# Side-chain substitutions in a minibinder against a VapC family toxin

The target is a type II toxin-antitoxin system VapC family toxin from Propionibacterium freudenreichii.

Target sequence: MSRDKLRVAADACCFLSIITGKDDAQTCVSLLDGAWDGSFQLVESPAILVEVLPRHPCDGGSGKRQTILAMLESKHIEYVDLTNMTARLAADLSTHYSHIHGMDAVHLATAIKGGADFFVTQNIHDFPMGERVQGVEIVTPETAVERLYGEPELPFD

Starting binder sequence: MSRELRLLQRLFEEIEEDRDIDLEEVFDEFAPFLLDEAEERGYSEEERREIYEELRDFFEEVLDDYEGRDEHDLIRAKRWIAAAIYIAIRRLLR

The two are predicted to dock like this:
């Protein structure tokens, strides 16, 4: 059985890097761009919205909230429901991997249930980086870009 | 890689090098590109005007959010605003 596209899951920190303007924002935006161009399929838990939307209505105004929703309500993101089975898998992951808890476990379980090839995270201290967990390889955003695009980018214009 | 992303990456490099690029310059670089891209994709003059007005309204709303903030890190604010405009452009083009 052949696949037409790689499937990529990302945890909340990748989106938070864009929203807070961190120095790795450029790398995280290039992952979004590839998904929006259809180069690969982005797979996510709807729980991302809970982690990423501003907690106080005044903290970013409506413009920031609408921008974040435009980023995450894209037709190019496949949302995988958080079912009882996915939650059970997340709990099992937390039992097996002592540093993976809560929403981190939910995101990895979602990646597994969604058939992701890669799970992209910046949380290198808690995840078993470089390992394959039930078919899902855990990578940094930089490694994901290498795997998905295959080369360093040259300076532009 | 999209042409929009290449423009955004150039702006990120300028921001990283601590160049004196202001937020209106960010918009002024993106807006003509959006209109050219929309024309190439067959949008009518009326549709392109509507797209431009939506982008302008969005930019002004984002700019107001920045002015109301207590945030100290100007570099982070510029990156977010540039990314936000990029996201708006990708939403407006099919």
């Amino acid at each position: 059985m052949s696949r037409d596209k790689l499937r990529v899951a990302a945890d909340a920190c990748c989106f938070l890097s864009i929203i807070t303007g961190k120095d790795d924002a450029q790398t995280c935006v290039s992952l979004l761009d590839g998904a929006w161009d259809g180069s690969f399929q982005l797979v996510e838990s709807p729980a991302i919205l809970v982690e990423v939307l501003p907690r106080h209505p005044c903290d970013g105004g409506s413009g920031k909230r609408q921008t974040i929703l435009a980023m995450l309500e894209s037709k190019h993101i496949e949302y995988v429901d958080l079912t009882n089975m996915t939650a059970r898998l997340a709990a099992d992951l937390s039992t097996h991997y002592s540093h993976i808890h809560g929403m981190d476990a939910v995101h990895l379980a979602t990646a597994i249930k969604g058939g992701a090839d890669f799970f992209v995270t910046q949380n290198i201290h808690d995840f078993p980086m470089g390992e394959r967990v039930q078919g899902v390889e855990i990578v940094t955003p930089e490694t994901a870009v290498e795997r998905l695009y295959g080369e360093p980018e040259l300076p532009f214009d | 890689m999209s042409r929009e992303l290449r423009l955004l990456q150039r702006l990120f490099e300028e921001i990283e090098e601590d160049r004196d690029i202001d937020l209106e310059e960010v918009f002024d670089e993106f807006a003509p590109f959006l209109l050219d891209e929309a024309e190439e994709r067959g949008y009518s003059e009326e549709e392109r005007r509507e797209i431009y007005e939506e982008l302008r309204d969005f930019f002004e709303e984002v700019l107001d959010d920045y002015e109301g903030r207590d945030e100290h890190d100007l570099i982070r604010a510029k990156r977010w605003i540039a990314a936000a405009i990029y996201i708006a452009i990708r939403r407006l083009l099919r």

All structures and effects on binding described here are computed predictions, not measurements.

## Trial 1. L8Y, A84F and I87K

The starting design is the first template, the best design so far against which a variant is judged. Its Leu8 rests on target Val29, Ala84 grazes target Thr67, and Ile87 lies against target Thr67 and Met71. Once L8Y, A84F and I87K are made, the binder is predicted to grip far more loosely than the template.

No reliable bound arrangement emerges. Added bulk or a charge at a largely nonpolar contact could be responsible, but the effects cannot be separated.

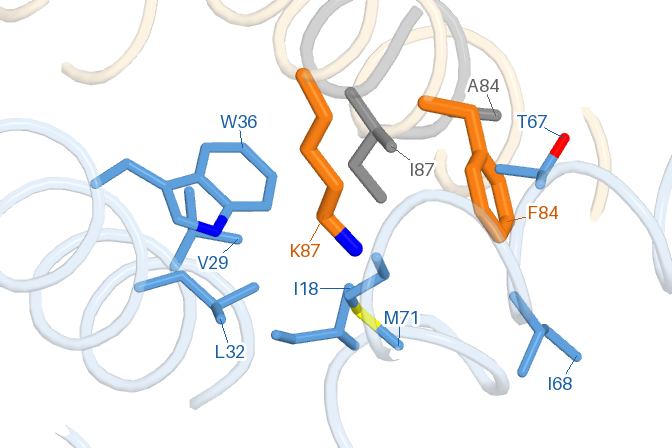
I87K and A84F overlaid on the template's pose, with old side chains gray, new ones orange and target residues, including Trp36, Thr67 and Met71, blue. Each close-up shows one of several predicted models, with close polar atoms joined by dashes; the discussion ignores those that don't recur across predictions.

## Trial 2. A84D

A84D places a carboxylate on helix 4, where alanine only brushes target Thr67. Its predicted effect is to reduce binding sharply relative to the template.

The new contacts are uncertain, but this substitution stands alone. Position 84 probably offers too little room or water for a charged group.

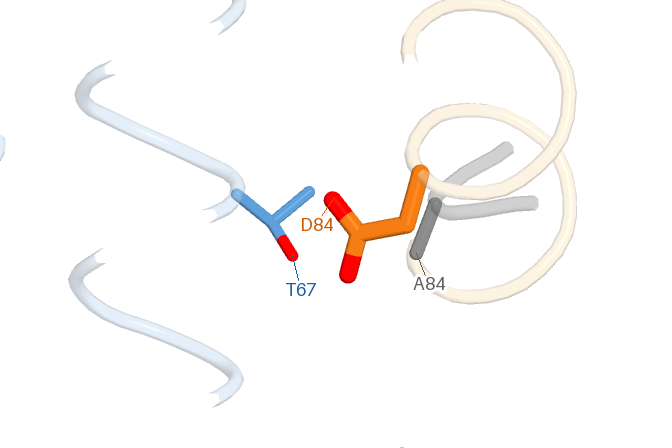
A84D overlaid on the template's pose beside target Thr67.

## Trial 3. F12T and R76W

Binder Phe12, in helix 1, covers target Ala25 and Gln26, while Arg76, in helix 4, meets target Gly21. Evaluated together, F12T and R76W hurt predicted binding severely.

The variant cannot be placed with confidence. Threonine may give up useful aromatic surface, or rigid tryptophan may fit poorly where a flexible arginine lay.

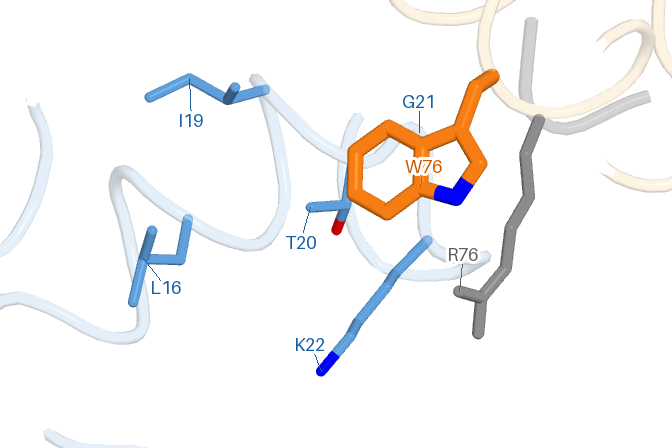
R76W overlaid on the template's pose near target Thr20, Gly21 and Lys22.

## Trial 4. V62L and W80Y

Binder Val62, in helix 3, has no lasting target contact. Trp80, in helix 4, spreads across target Ile18, Ile19, Lys64, Thr67 and Ile68. With V62L and W80Y, the prediction is a complex probably tighter than the template's.

Leu62 reaches target Gly63. Tyr80 still touches target Ile19, Lys64 and Thr67, and hydrogen-bonds to Thr67 and the Lys64 backbone. Nearby, binder Asp65 gains a bond to the target Gly63 backbone, although binder Ser2 loses its bond to target Asp33. Longer reach at 62 and a smaller ring at 80 may seat the helices more closely. Both substitutions enter the template.

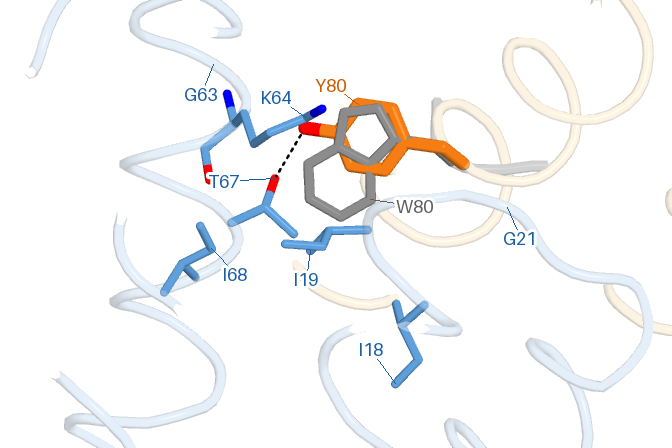
W80Y among target residues including Ile19, Lys64 and Thr67.

## Trial 5. R69S, Y80N and R91I

The binder's loop residue Arg69 lies near the like charge of target Lys64, Tyr80 makes the contacts just described, and Arg91 leans on target Ala70. The variant carrying R69S, Y80N and R91I is predicted to engage the target far less strongly than the template.

No dependable pose is found. Any relief of charge repulsion seems outweighed, perhaps because polar asparagine is poorly satisfied beside target Ile19, or because branched isoleucine cannot replace arginine's reach.

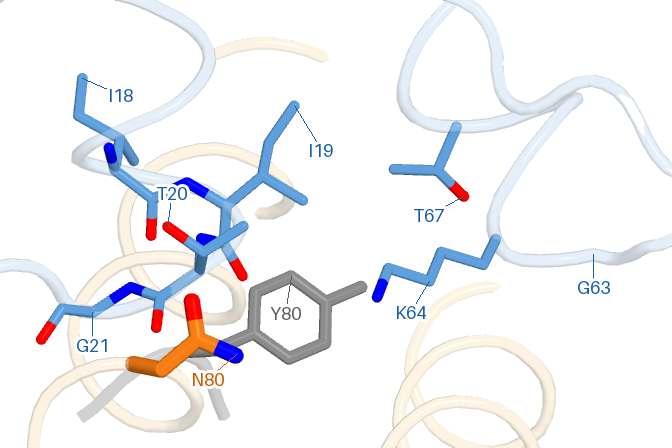
Y80N with target Ile19, Lys64, Thr67 and their neighbours.

## Trial 6. L62A

L62A shortens the binder leucine that touches target Gly63. For this variant, the modelled interface binds worse than the template's.

Ala62 makes no persistent contact, and binder Phe58 leaves target Gly63 while gaining Thr67. Glycine has no side chain to offer, so the binder probably must supply the length to reach its backbone. Leu62 stays.

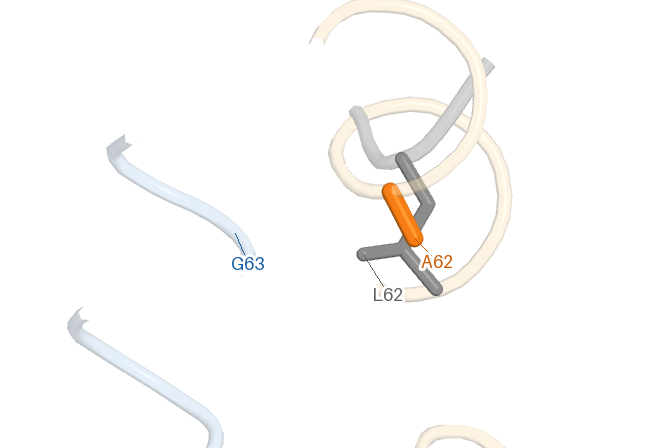
L62A opposite target Gly63.

## Trial 7. F12I and R90M

Binder Phe12 lies over target Ala25 and Gln26. Arg90, in helix 4, forms salt bridges with target Asp33 and Asp37 and rests against Trp36. Once F12I and R90M are made, the expected grip is much looser than the template's.

The bound geometry is unresolved. Neutral methionine cannot form salt bridges, which suggests one cause, but losing the ring at position 12 may matter too.

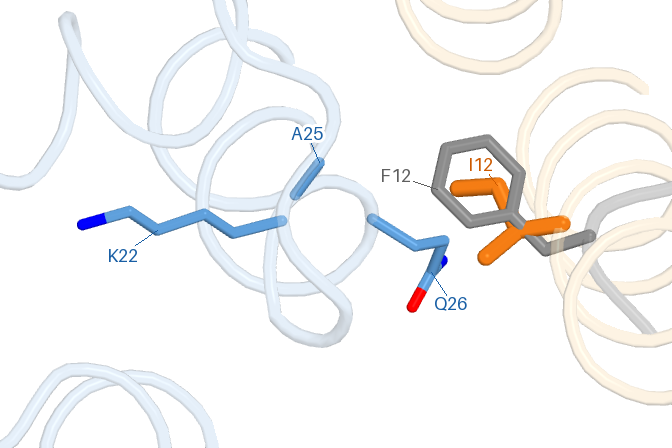
F12I overlaid on the template's pose near target Lys22, Ala25 and Gln26.

## Trial 8. D65S, R76Y and A83W

Binder Asp65 touches target Gly61 and hydrogen-bonds to the Gly63 backbone. Arg76 meets target Gly21, and Ala83 skims target Ile18 and Val29. What D65S, R76Y and A83W do to predicted binding is reduce it greatly.

No trustworthy contacts can be assigned. Tryptophan could crowd a space suited to alanine, though either accompanying substitution could also disturb the fit against the target's glycines.

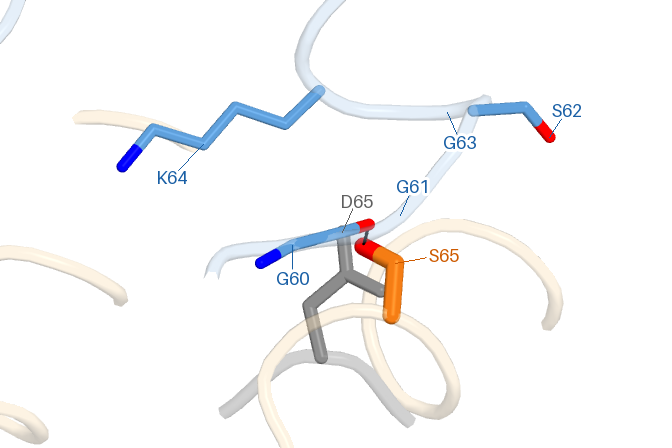
D65S beside the target segment from Gly60 to Lys64.

## Trial 9. L5K and Y80D

Binder Leu5, in helix 1, contacts target Ser30 and Asp33, while Tyr80 sits among target Ile19, Lys64 and Thr67. L5K with Y80D gives a predicted complex that is probably far looser than the template's.

Although each new charge has an opposite charge nearby on the target, no convincing pose results. Stripping water from these side chains may cost more than ion pairing returns.

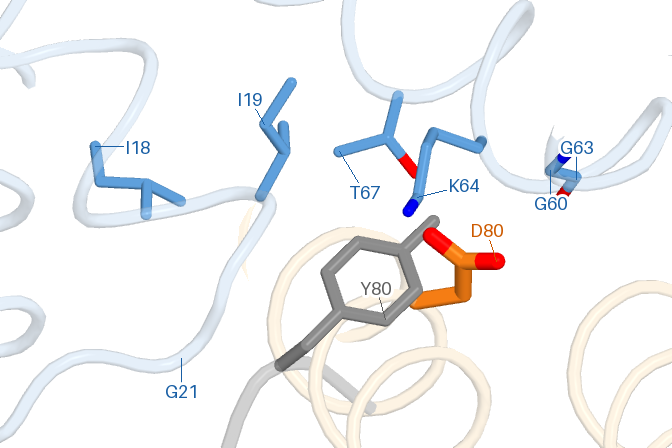
Y80D overlaid on the template's pose near target Ile19, Lys64 and Thr67.

## Trial 10. L8W and F58W

Binder Leu8 touches target Gln26 and Val29, and Phe58, in helix 3, touches target Gly63 and Gln66. The variant with L8W and F58W is computed to engage much less strongly than the template.

Its placement is uncertain. Both sites are already in contact, so a larger indole at either may hold the surfaces apart. The template remains that of trial 4.

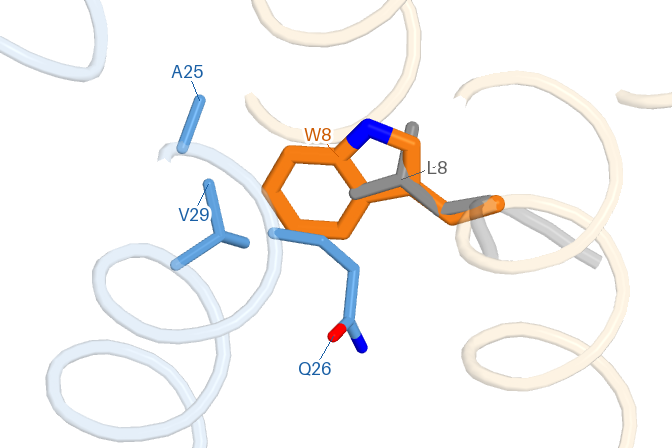
L8W overlaid on the template's pose near target Ala25, Gln26 and Val29.

## Trial 11. R94E

R94E reverses the charge of the binder's terminal residue, which has no stable partner on the target. For this variant, the interface is predicted to bind better than the template's.

Glu94 hydrogen-bonds to target His76. Binder Ile87 now touches target Ala70, and binder Arg91 bonds to that alanine's backbone. The carboxylate plausibly tethers the end of helix 4 by accepting a hydrogen bond. R94E is carried forward.

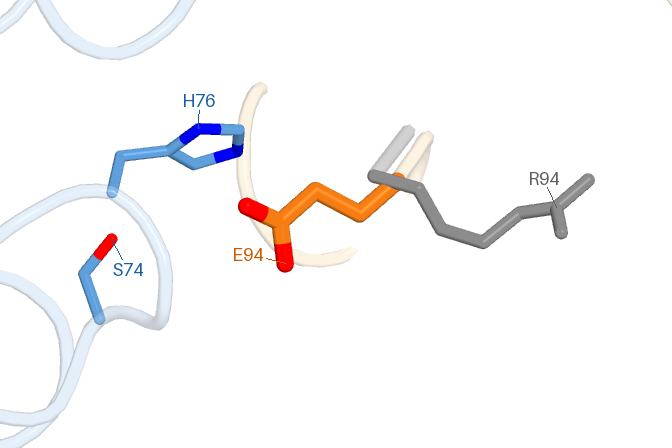
R94E with target Ser74 and His76.

## Trial 12. Q9V and A88M

Binder Gln9, in helix 1, lies against target Gln26, whereas Ala88, in helix 4, makes no sustained contact. Evaluated as a pair, Q9V and A88M help predicted binding.

Val9 keeps the contact with target Gln26, and Met88 reaches target Gln66. Binder Glu94 switches from target His76 to Ser74, and binder Arg91 loses its backbone bond. Added nonpolar packing may explain the gain, though neither substitution can be credited alone. Both join the template.

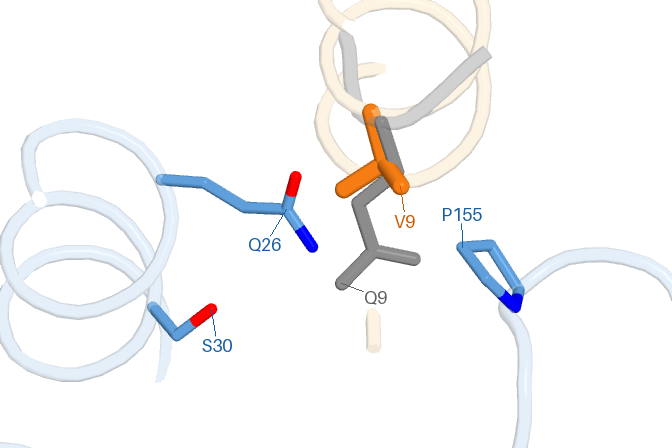
Q9V with target Gln26, Ser30 and Pro155.

## Trial 13. L5F, E54R and Y80A

Binder Leu5 contacts target Ser30 and Asp33, and Glu54, in helix 3, has no regular partner. Tyr80 touches target Ile19, Lys64 and Thr67, hydrogen-bonding to the last. Once L5F, E54R and Y80A are made, the binder is predicted to grip more tightly than the template.

Phe5 extends its coverage to target Val29, Arg54 remains unengaged, and Ala80 touches target Thr20. Binder Ser2 and Glu61 gain hydrogen bonds to target Asp37 and Gln66, respectively, while the Met88 contact and the bond from Glu94 to target Ser74 disappear.

A ring at position 80 is evidently dispensable in this setting. The earlier losses involving asparagine and aspartate may therefore reflect their polarity or their companion substitutions. All three changes enter the template.

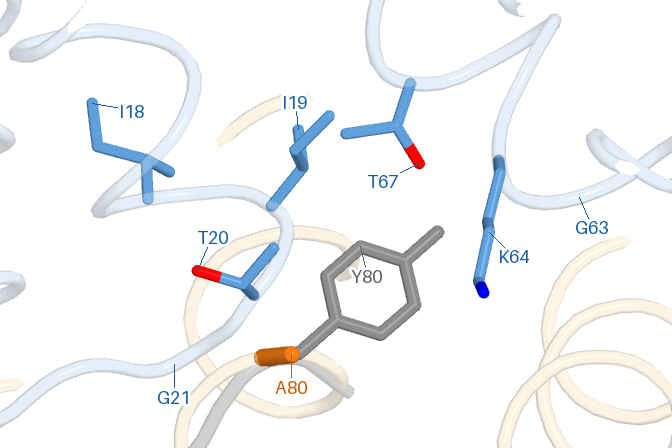
Y80A among target residues including Ile19, Thr20, Lys64 and Thr67.

## Trial 14. E61D

E61D shortens a binder side chain in helix 3 that hydrogen-bonds to target Ser62 and Gln66. It does essentially nothing to predicted binding relative to the template.

Asp61 keeps these bonds and also rests against Ser62, suggesting that either length presents the carboxylate adequately. The template retains Glu61.

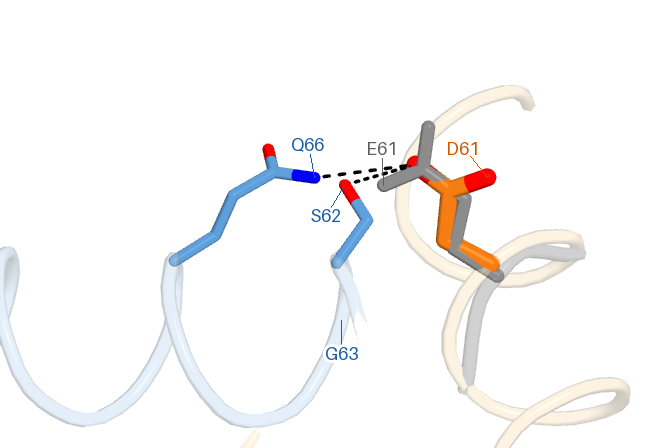
E61D with target Ser62, Gly63 and Gln66.

## Trial 15. Y66F, R76S and R91G

The binder's loop residue Tyr66 hydrogen-bonds to the target Ile19 backbone and touches Lys64. Binder Arg76 meets target Gly21, and Arg91 both touches target Ala70 and bonds to its backbone. Evaluated together, Y66F, R76S and R91G hurt predicted binding.

Phe66, lacking the hydroxyl, merely brushes target Lys64. Ser76 scarcely reaches target Thr20 and Gly21, and Gly91 loses contact. These losses probably outweigh new packing elsewhere, and glycine may also weaken helix 4. The template is unchanged.

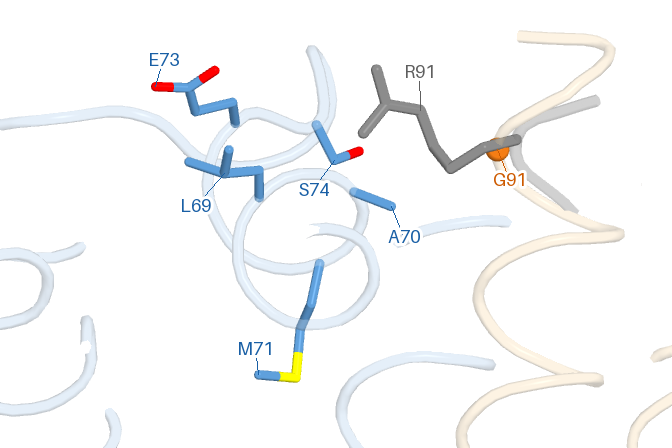
R91G near target Ala70, Met71 and Ser74.

## The resulting design and what the target favors

The best design overall is the template from trial 13, carrying L5F, Q9V, E54R, V62L, W80A, A88M and R94E. It is predicted to bind far better than the starting design, with a confidently modelled interface.

Final binder sequence: MSREFRLLVRLFEEIEEDRDIDLEEVFDEFAPFLLDEAEERGYSEEERREIYERLRDFFEELLDDYEGRDEHDLIRAKRAIAAAIYIMIRRLLE

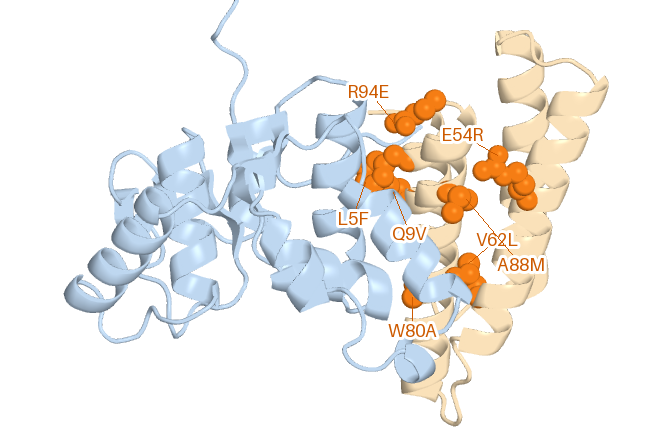
The final complex, with the target pale blue, the binder pale orange and side chains that differ from the start as orange spheres.

On helix 1, the predictions favor nonpolar Phe5, Leu8, Val9 and Phe12 against the target helix from Ala25 to Asp33. On helix 3, Phe58 and Leu62 supply the reach to target Gly63, while Asp65 and either acidic residue at 61 supply hydrogen bonds, as does the adjoining Tyr66.

Along helix 4, the favored design keeps alanines at 80, 83 and 84, with Tyr86 and Ile87 against target Trp36. Binder Arg79 pairs with target Asp23, and Arg90 with target Asp33 and Asp37. Long arginines at 76 and 91 reach target Gly21 and Ala70, and terminal Glu94 offers an acceptor to target His76.

The clearest things to avoid are aspartate at 84 and alanine at 62. Combined substitutions also caution, less specifically, against charges at nonpolar contacts, short polar residues at 80, oversized rings at 8, 58, 76, 83 or 84, and removal of Phe12 or Arg90.